# A minibinder against L-ectoine synthase

The target is L-ectoine synthase from Alphaproteobacteria: MIVRDFNKIIKDERERVVSDAQWSSVRMLLADDGMGFSFHITFLEPGSEHTFEYKNHFESVYCMQGKGSITDIATGETHEIKPGVMYALDKHDRHILRAEEELVMACCFNPPVTGKEVHQADGSYALESA

The starting minibinder has 83 residues: MVKVELDFADGTTETVTMPQKEATALRRDAYKEAKEIFAAYVAKNGLDPYDDEIREVLRQIYRDVLKEYNEKALARHRRRAAQ

Predicted starting complex, target first:
């Protein structure tokens, strides 16, 4: 049984917190935990706009708090994000994520991330994007 | 052009249309000011900025600051409409 406390992590286990200028991620499960998926809590600041594409992972995301939008670049469709909304990138979809109010989202990646990935300029993880 | 719902201090709302870049900048600039106010508040009171209850203060500061920014945004759109 693995138990991790989000509040303890952000206070005492800062190595699990990955931050950029406008977003941060609290890593709760990673590849070496042996679950077959990784799990983290992501924060996006109000006024952020990021293009992401996860070529090597499917991602499922559940909005816990906030307000924003996700645009599917392939179709041009935009969907509202608010508490209770989930989206799944079942085709590794390239998308634009925008926050109106701070978004707090539970994110699951399968296969899992290791926590050592380098975020690329195109919004992807570097390990297999080339 | 996107529809933006502008909240105001008196509890009213007004929907305006603006370029996406303007909507993004409005929120980003308001949040930047809110973070500055929050940092001063945390430092003055010796608070833990990572405490969930304290972070809720930042969210409230942002909402209040955004209402001030919304007033300016509405005024700009009304001036453009009058020209």
């Amino acid at each position: 049984m693995i138990v991790r406390d989000f509040n303890k992590i952000i206070k005492d286990e800062r190595e699990r917190v990955v931050s950029d200028a406008q977003w941060s991620s609290v890593r709760m499960l990673l590849a070496d935990d042996g679950m077959g998926f990784s799990f983290h809590i992501t924060f996006l600041e109000p006024g952020s706009e990021h293009t992401f594409e996860y070529k090597n992972h499917f991602e499922s995301v559940y909005c816990m708090q906030g307000k924003g939008s996700i645009t599917d670049i392939a179709t041009g469709e935009t969907h509202e994000i608010k508490p209770g909304v989930m989206y799944a990138l079942d085709k590794h979809d390239r998308h634009i994520l925008r926050a109106e109010e701070e978004l707090v989202m539970a994110c699951c990646f399968n296969p899992p991330v290791t926590g050592k990935e380098v975020h690329q300029a195109d919004g992807s993880y570097a390990l297999e994007s080339a | 052009m996107v529809k933006v719902e502008l909240d105001f201090a008196d509890g009213t709302t007004e929907t305006v249309t603006m370029p996406q870049k303007e909507a993004t900048a409005l929120r980003r600039d308001a949040y930047k000011e809110a973070k500055e106010i929050f940092a001063a508040y945390v430092a003055k009171n010796g608070l833990d900025p990572y405490d969930d209850e304290i972070r809720e203060v930042l969210r409230q500061i942002y909402r209040d600051v955004l209402k001030e920014y919304n007033e300016k945004a509405l005024a700009r759109h009304r001036r453009r409409a009058a020209q």

The site centers on a turn at target P46 and G47, flanked by the acidic E45, E49, E100 and E102 and by R98. Nearby, a target helix presents F6, I10 and R14. At the start, binder helix 1 runs across the turn, helix 2 meets target P46, E100 and E102, and the loop between them sets binder Y50 against target I10 and R14.

Every structure here is modelled, and every effect on binding comes from a calculation on the interface rather than from an experiment. Each design is made from, and compared with, the best one so far, called the parent.

## Helix 1 and the connecting loop

Design 1 changes T to N at position 24, where the threonine rests against target G47. It is predicted to bind better and becomes the parent. N24 keeps that contact and adds a hydrogen bond to target E49, probably because its amide reaches farther than the threonine hydroxyl. Other binder residues adjust: R27 settles onto target P46 and G47, and Y31 hydrogen-bonds to target E102, while R28 leaves G47 and R59 loses its salt bridge to E102.

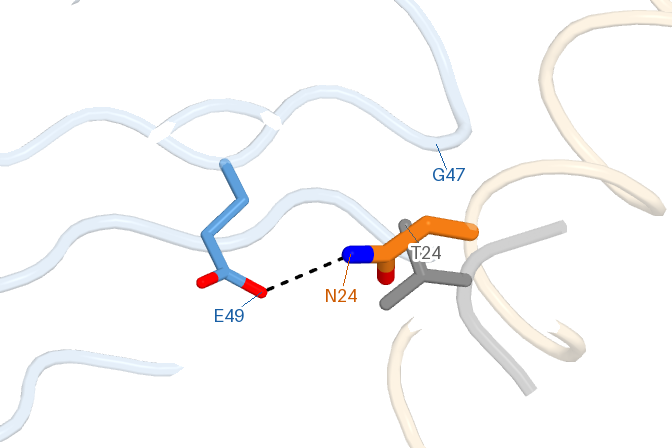
T to N at position 24, with the old side chain in gray, the new one in orange, and target G47 and E49 in blue. Each close-up shows one of several predicted models, with close polar atoms joined by dashes; the description keeps to bonds found in a majority of the models.

Design 2 combines Q to D at position 20, R to Y at 28, K to A at 35 and Y to K at 50. In the parent, Q20 touches target R98, R28 touches target Q22, K35 pairs with target E45, and Y50 now lies on target F6 and I10. Computed binding goes down sharply, and the model finds no reliable placement for the binder. Removing both a salt bridge and an aromatic contact may be responsible, but the mutations cannot be separated.

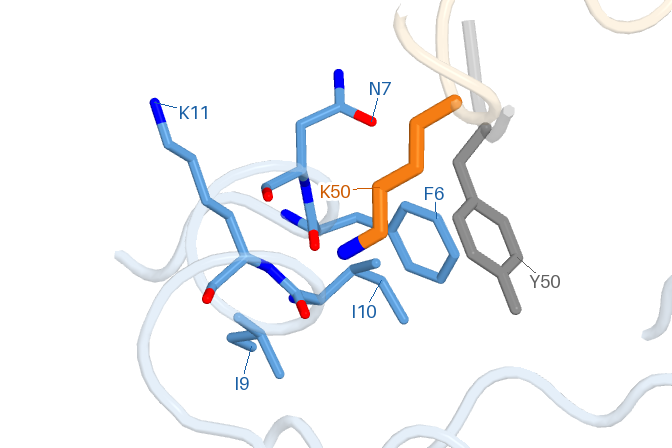
Y to K at position 50, overlaid on the parent's pose, with target F6, N7, I9, I10 and K11.

Design 3 changes R to Y at position 27, where the arginine lies across target P46, G47 and E100. The mutation is computed to be unfavorable. The binder docks differently, with Y27 against target I10 and K11. Losing a positive charge beside an acidic surface may weaken this parent's preference for its original pose.

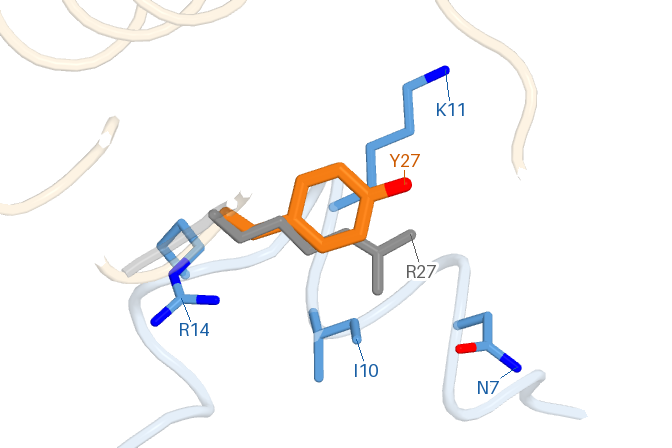
R to Y at position 27, with the parent overlaid on the new pose beside target N7, I10, K11 and R14.

Design 4 replaces the same arginine over the turn, with R to W at position 27. It is predicted to bind much worse. The binder shifts and W27 meets target F6 and I10, while binder N24, Y31 and Y50 lose their respective contacts with target G47, E102 and F6. The bulky indole seems to draw helix 1 toward nonpolar surface at the expense of existing interactions.

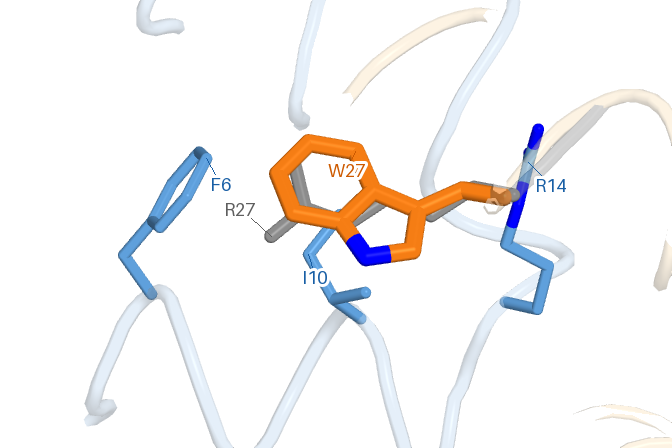
R to W at position 27, with the parent overlaid on the new pose beside target F6, I10 and R14.

Design 5 changes Y to E at position 50, the loop residue covering target F6 and I10. Computed binding falls steeply, and no dependable pose emerges. A carboxylate is costly to strip of water and is probably a poor substitute for a ring on these hydrophobic side chains.

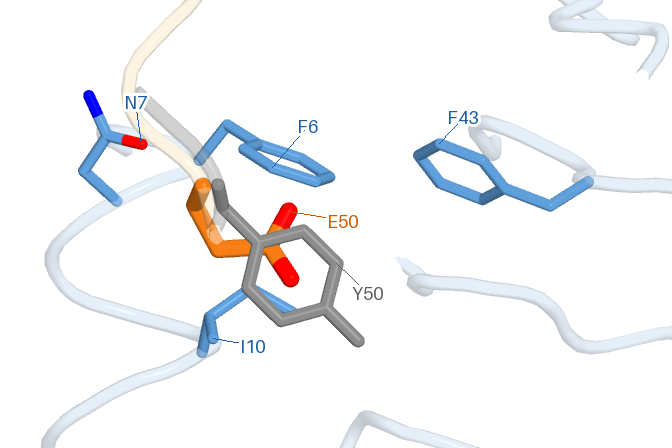
Y to E at position 50, overlaid on the parent's pose, with target F6, N7, I10 and F43.

Design 6 carries R to Y at position 27, Y to H at 50, K to Y at 67 and K to R at 72. The parent's R27 covers the target turn and its Y50 the target helix, while neither lysine has a lasting contact. The design underperforms in silico. It adopts another pose, with Y27 on target I10, K11 and R14 and the other new residues unengaged. The resemblance to design 3 suggests that position 27 drives the move.

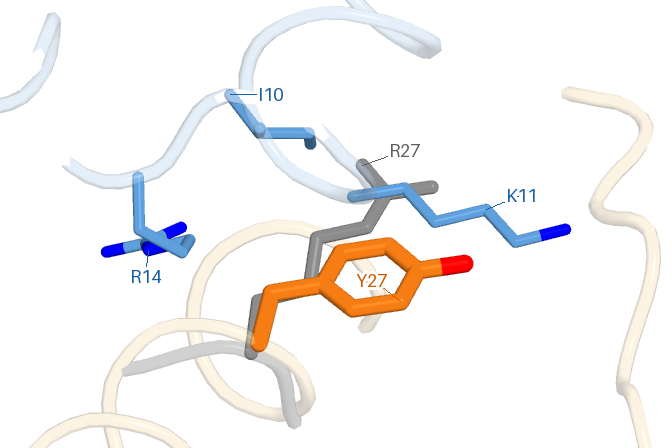
R to Y at position 27, with the parent overlaid on the new pose beside target I10, K11 and R14.

Design 7 repeats R to Y at position 27, Y to H at 50 and K to R at 72, now with D to E at 64, another position with no stable target partner. It is predicted to bind worse. The binder again relocates, and among the new residues only Y27 engages, on target I10, K11 and R14. Varying these noncontacting helix 2 positions apparently does little to steer the pose.

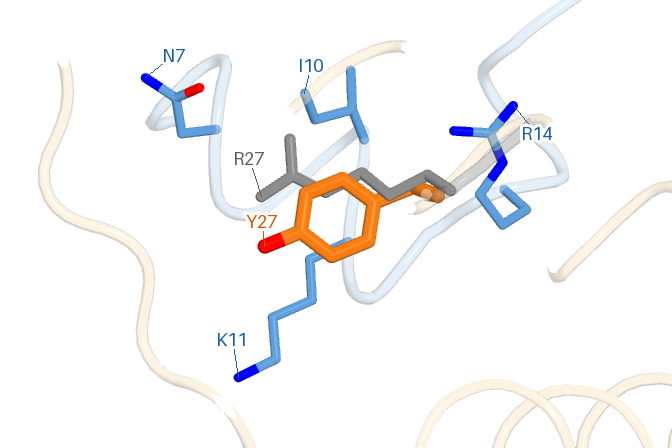
R to Y at position 27, with the parent overlaid on the new pose beside target N7, I10, K11 and R14.

Design 8 makes N to L at position 24, R to F at 27, Y to E at 50 and R to Q at 55. The old residues respectively hydrogen-bond to target E49, cover the turn, touch target F6 and I10, and pair with target E102. The set is computed to be strongly unfavorable, leaving the binder's placement uncertain. E50 could suffice, as in design 5, though the lost polar partners may add to the cost.

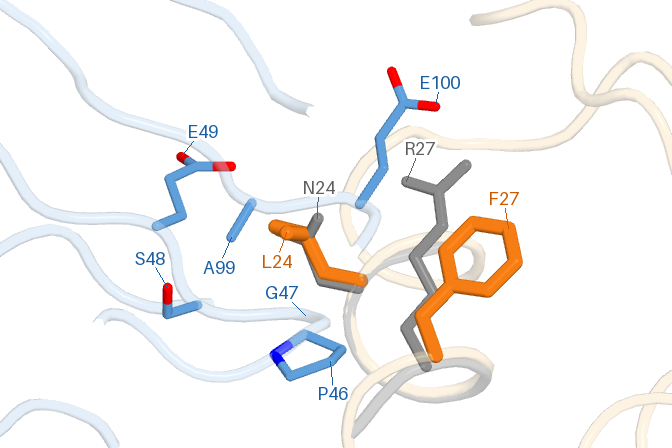
R to F at position 27 and N to L at 24, overlaid on the parent's pose, with target P46, G47, S48, E49, A99 and E100.

## The surface around target P46

Design 9 changes K to N at position 35, R to K at 59, Y to L at 62 and R to N at 63. In the parent, K35 pairs with target E45, R59 leans on target Q65, and R63 grazes target E101. Binder Y62 sits on target P46 and hydrogen-bonds to the backbone of target E100. Computed binding drops a long way, with no well-defined complex. Leucine lacks both the ring and the hydroxyl of Y62, a plausible cause that cannot be disentangled from the loss of positive charge.

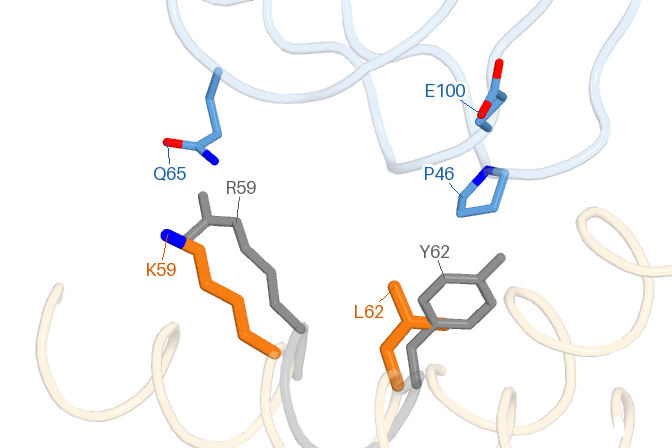
Y to L at position 62 and R to K at 59, overlaid on the parent's pose, with target P46, Q65 and E100.

Design 10 changes Y to N at position 31, whose tyrosine contacts target E45 and P46 and hydrogen-bonds to target E102. Predicted binding is about the same, and the parent stays. N31 retains only the P46 contact, and binder N24 slips off target G47. The large ring and its hydrogen bond appear to contribute little net benefit.

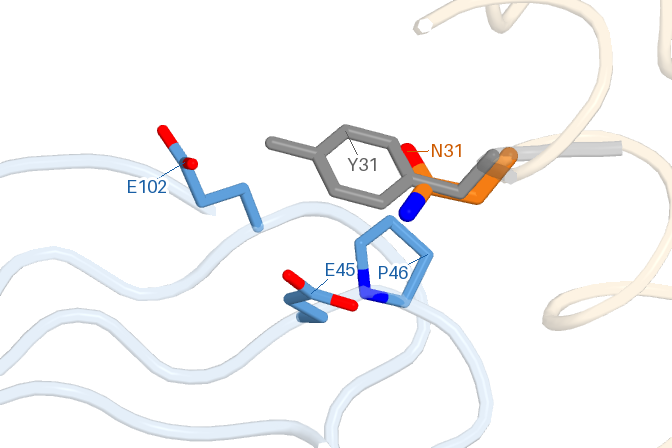
Y to N at position 31, with target E45, P46 and E102.

Design 11 joins Q to P at position 20, N to L at 24, Y to H at 31 and R to K at 59. Their former target partners include R98, E49, P46 and Q65, respectively. It underperforms badly in silico, and the model cannot settle on a pose. Proline may disturb helix 1, and leucine cannot form the side-chain hydrogen bond to target E49, but neither effect is isolated.

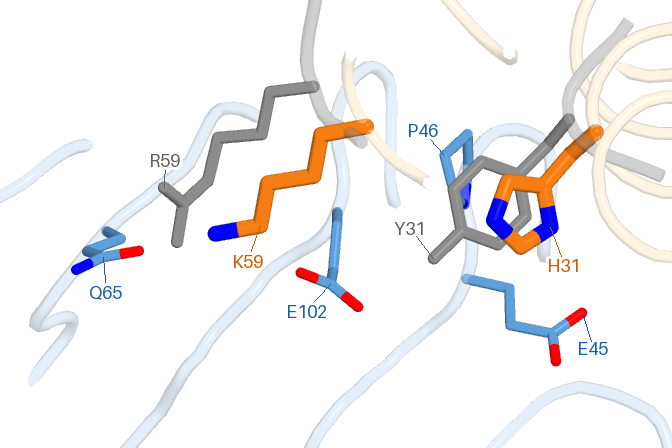
Y to H at position 31 and R to K at 59, with target E45, P46, Q65 and E102.

## The edge near target E49 and R98

Design 12 changes K to F at position 21, a helix 1 residue with no persistent target contact. Computed binding is essentially unchanged, and the mutation is not kept. F21 also finds no partner, so its added hydrophobic surface presumably goes unused.

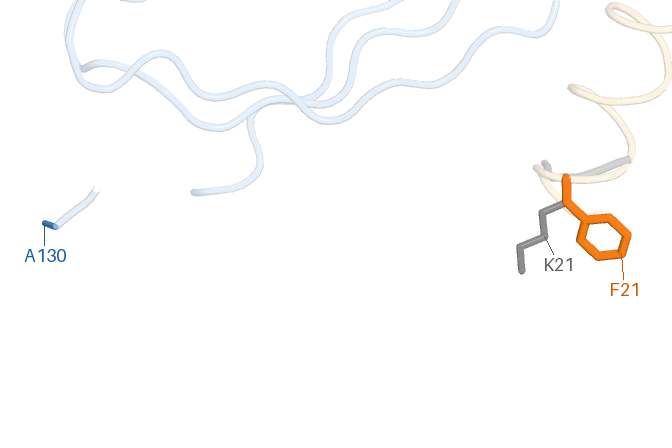
K to F at position 21, with target A130.

Design 13 combines N to Y at position 24, Y to P at 50, R to L at 59 and Y to H at 62. The old side chains span the site, touching target G47 and E49, F6 and I10, Q65, and P46 and E100, respectively. It is predicted to bind far worse and has no trustworthy pose. Disturbing so many separate footholds probably leaves too little to orient the binder.

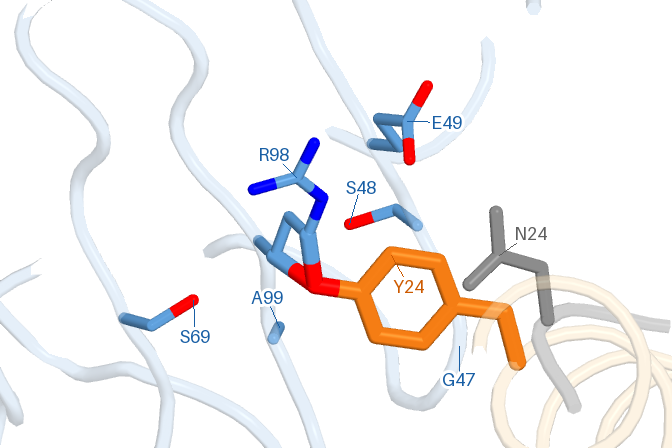
N to Y at position 24, with target G47, S48, E49, S69, R98 and A99.

Design 14 changes Q to T at position 20, where the glutamine lies along target R98. Computed binding goes down. T20 loses that contact and only brushes target E49. The short, branched threonine likely lacks the necessary reach, and it is also less suited to a helix.

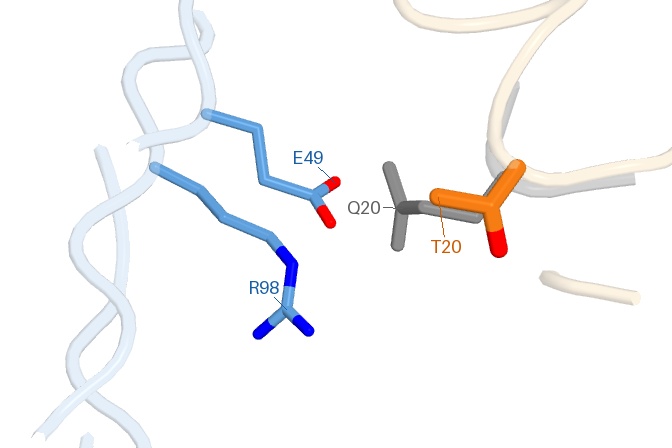
Q to T at position 20, with target E49 and R98.

## Across both binder helices

Design 15 makes Q to F at position 20, R to N at 27, Y to M at 31 and R to F at 59. In the parent, Q20 meets target R98, R27 and Y31 share the turn, and R59 meets target Q65. The combination is computed to be highly unfavorable. In a new pose, F20 nestles among target F6, I10, V17, S24, V26 and F43, its backbone hydrogen-bonded to target E102. Binder N27 bonds to the backbone of target I10 and touches target K11 and R14, while M31 and F59 go unpartnered. One well-surrounded ring apparently cannot replace the original interface.

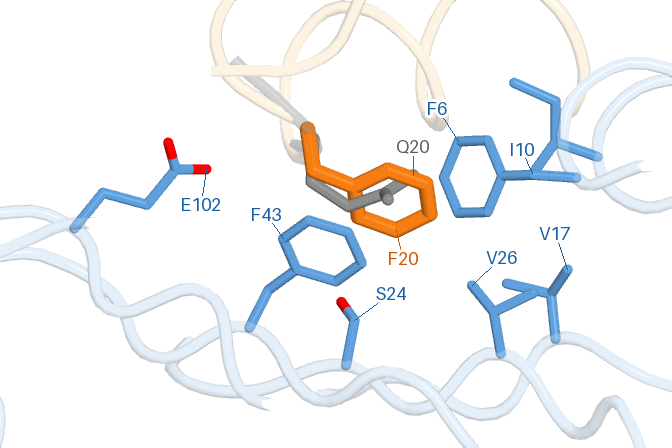
Q to F at position 20, with the parent overlaid on the new pose beside target F6, I10, V17, S24, V26, F43 and E102.

Design 16 makes R to Y at position 27, D to Q at 52, R to W at 55 and E to V at 71. In the parent, R27 covers target P46, G47 and E100, R55 pairs with target E102, and D52 and E71 lack lasting contacts. The design outperforms the parent in silico, and all four mutations carry forward.

This time Y27 stays on the arginine's patch. Binder W55 lies against target F6, I10 and F43, Q52 also touches F6, and V71 remains unengaged. Binder Y50 moves from target F6 to R14, and R59 takes over the salt bridge to target E102. Binder N24 loses target G47, and Y31 loses its bond to E102. Since Y27 alone is unfavorable, context matters: W55 may anchor the pose by occupying the hydrophobic patch, leaving Y27 on the turn. No design tests W55 alone.

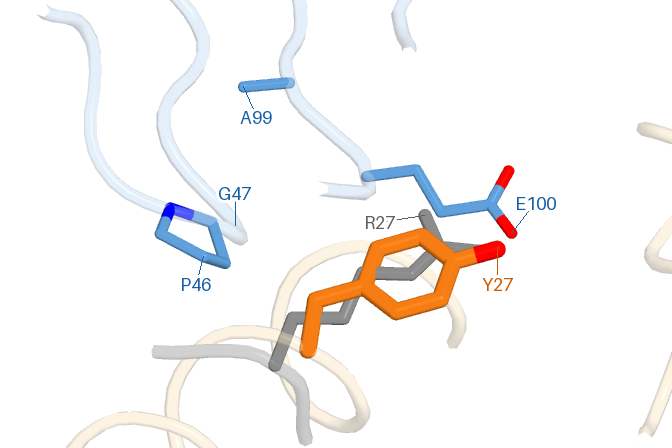
R to Y at position 27, with target P46, G47, A99 and E100.

Design 17 changes D to N at position 10, N to R at 24, Y to L at 27 and Y to F at 50. In the new parent, D10 has no regular partner, N24 bonds to target E49, Y27 covers the turn, and Y50 touches target R14. Computed binding goes down greatly. L27 and F50 keep their predecessors' partners, and N10 stays free. R24 touches target G47 and forms a salt bridge with E49, but also approaches target R98. Repulsion there, or the smaller surface of leucine, may contribute, though the largely preserved contacts do not fully explain so large a drop.

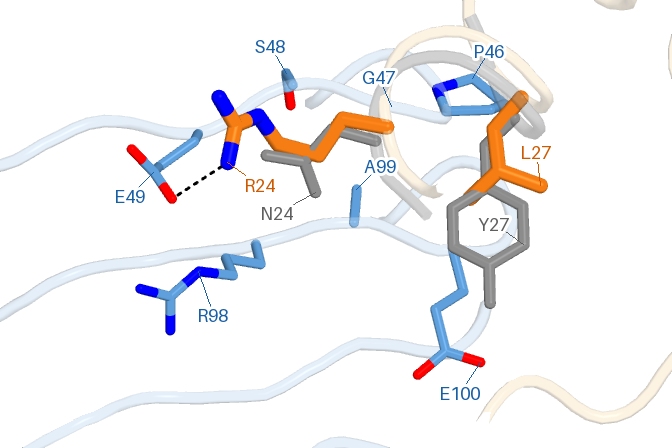
Y to L at position 27 and N to R at 24, with target P46, G47, S48, E49, R98, A99 and E100.

## The whole interface

Design 16 is the best overall: MVKVELDFADGTTETVTMPQKEANALYRDAYKEAKEIFAAYVAKNGLDPYDQEIWEVLRQIYRDVLKEYNVKALARHRRRAAQ

It carries N24, Y27, Q52, W55 and V71, and is predicted to bind far better than the start, with a confidently modelled interface. Its helix 2 also offers a hydrogen bond from E56 to target Q65 and a salt bridge from R63 to target E101.

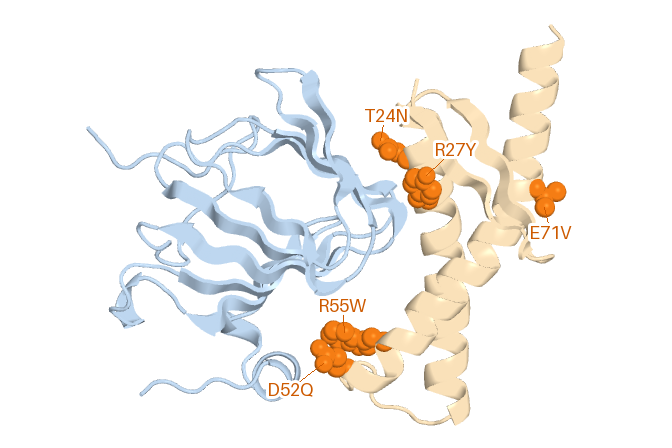
The final complex, with the target in pale blue, the binder in pale orange and the side chains that differ from the start as orange spheres.

The predictions favor a binder that covers both the target's P46 turn and its hydrophobic patch of F6, I10 and F43. On binder helix 1, single mutations support a side chain with glutamine's reach at 20, for target R98, and a small, neutral hydrogen-bond donor at 24, for target E49. Position 27 suits arginine, or tyrosine when accompanied by Q52, W55 and V71, a combination that sets a large ring on the hydrophobic patch. Tyrosine is favored at 50, against the target helix. The best model also keeps binder Y62 on the turn and points K35, R59 and R63 at target glutamates, although none is tested alone. Positions 21 and 31 each tolerate their single substitution.

The predictions disfavor glutamate at 50, threonine at 20, and an aromatic residue introduced alone at 27, which moves that position from the turn to the target helix. Less certainly, they argue against placing a positive charge beside target R98 and against removing several established contacts with nothing to hold the pose in their place.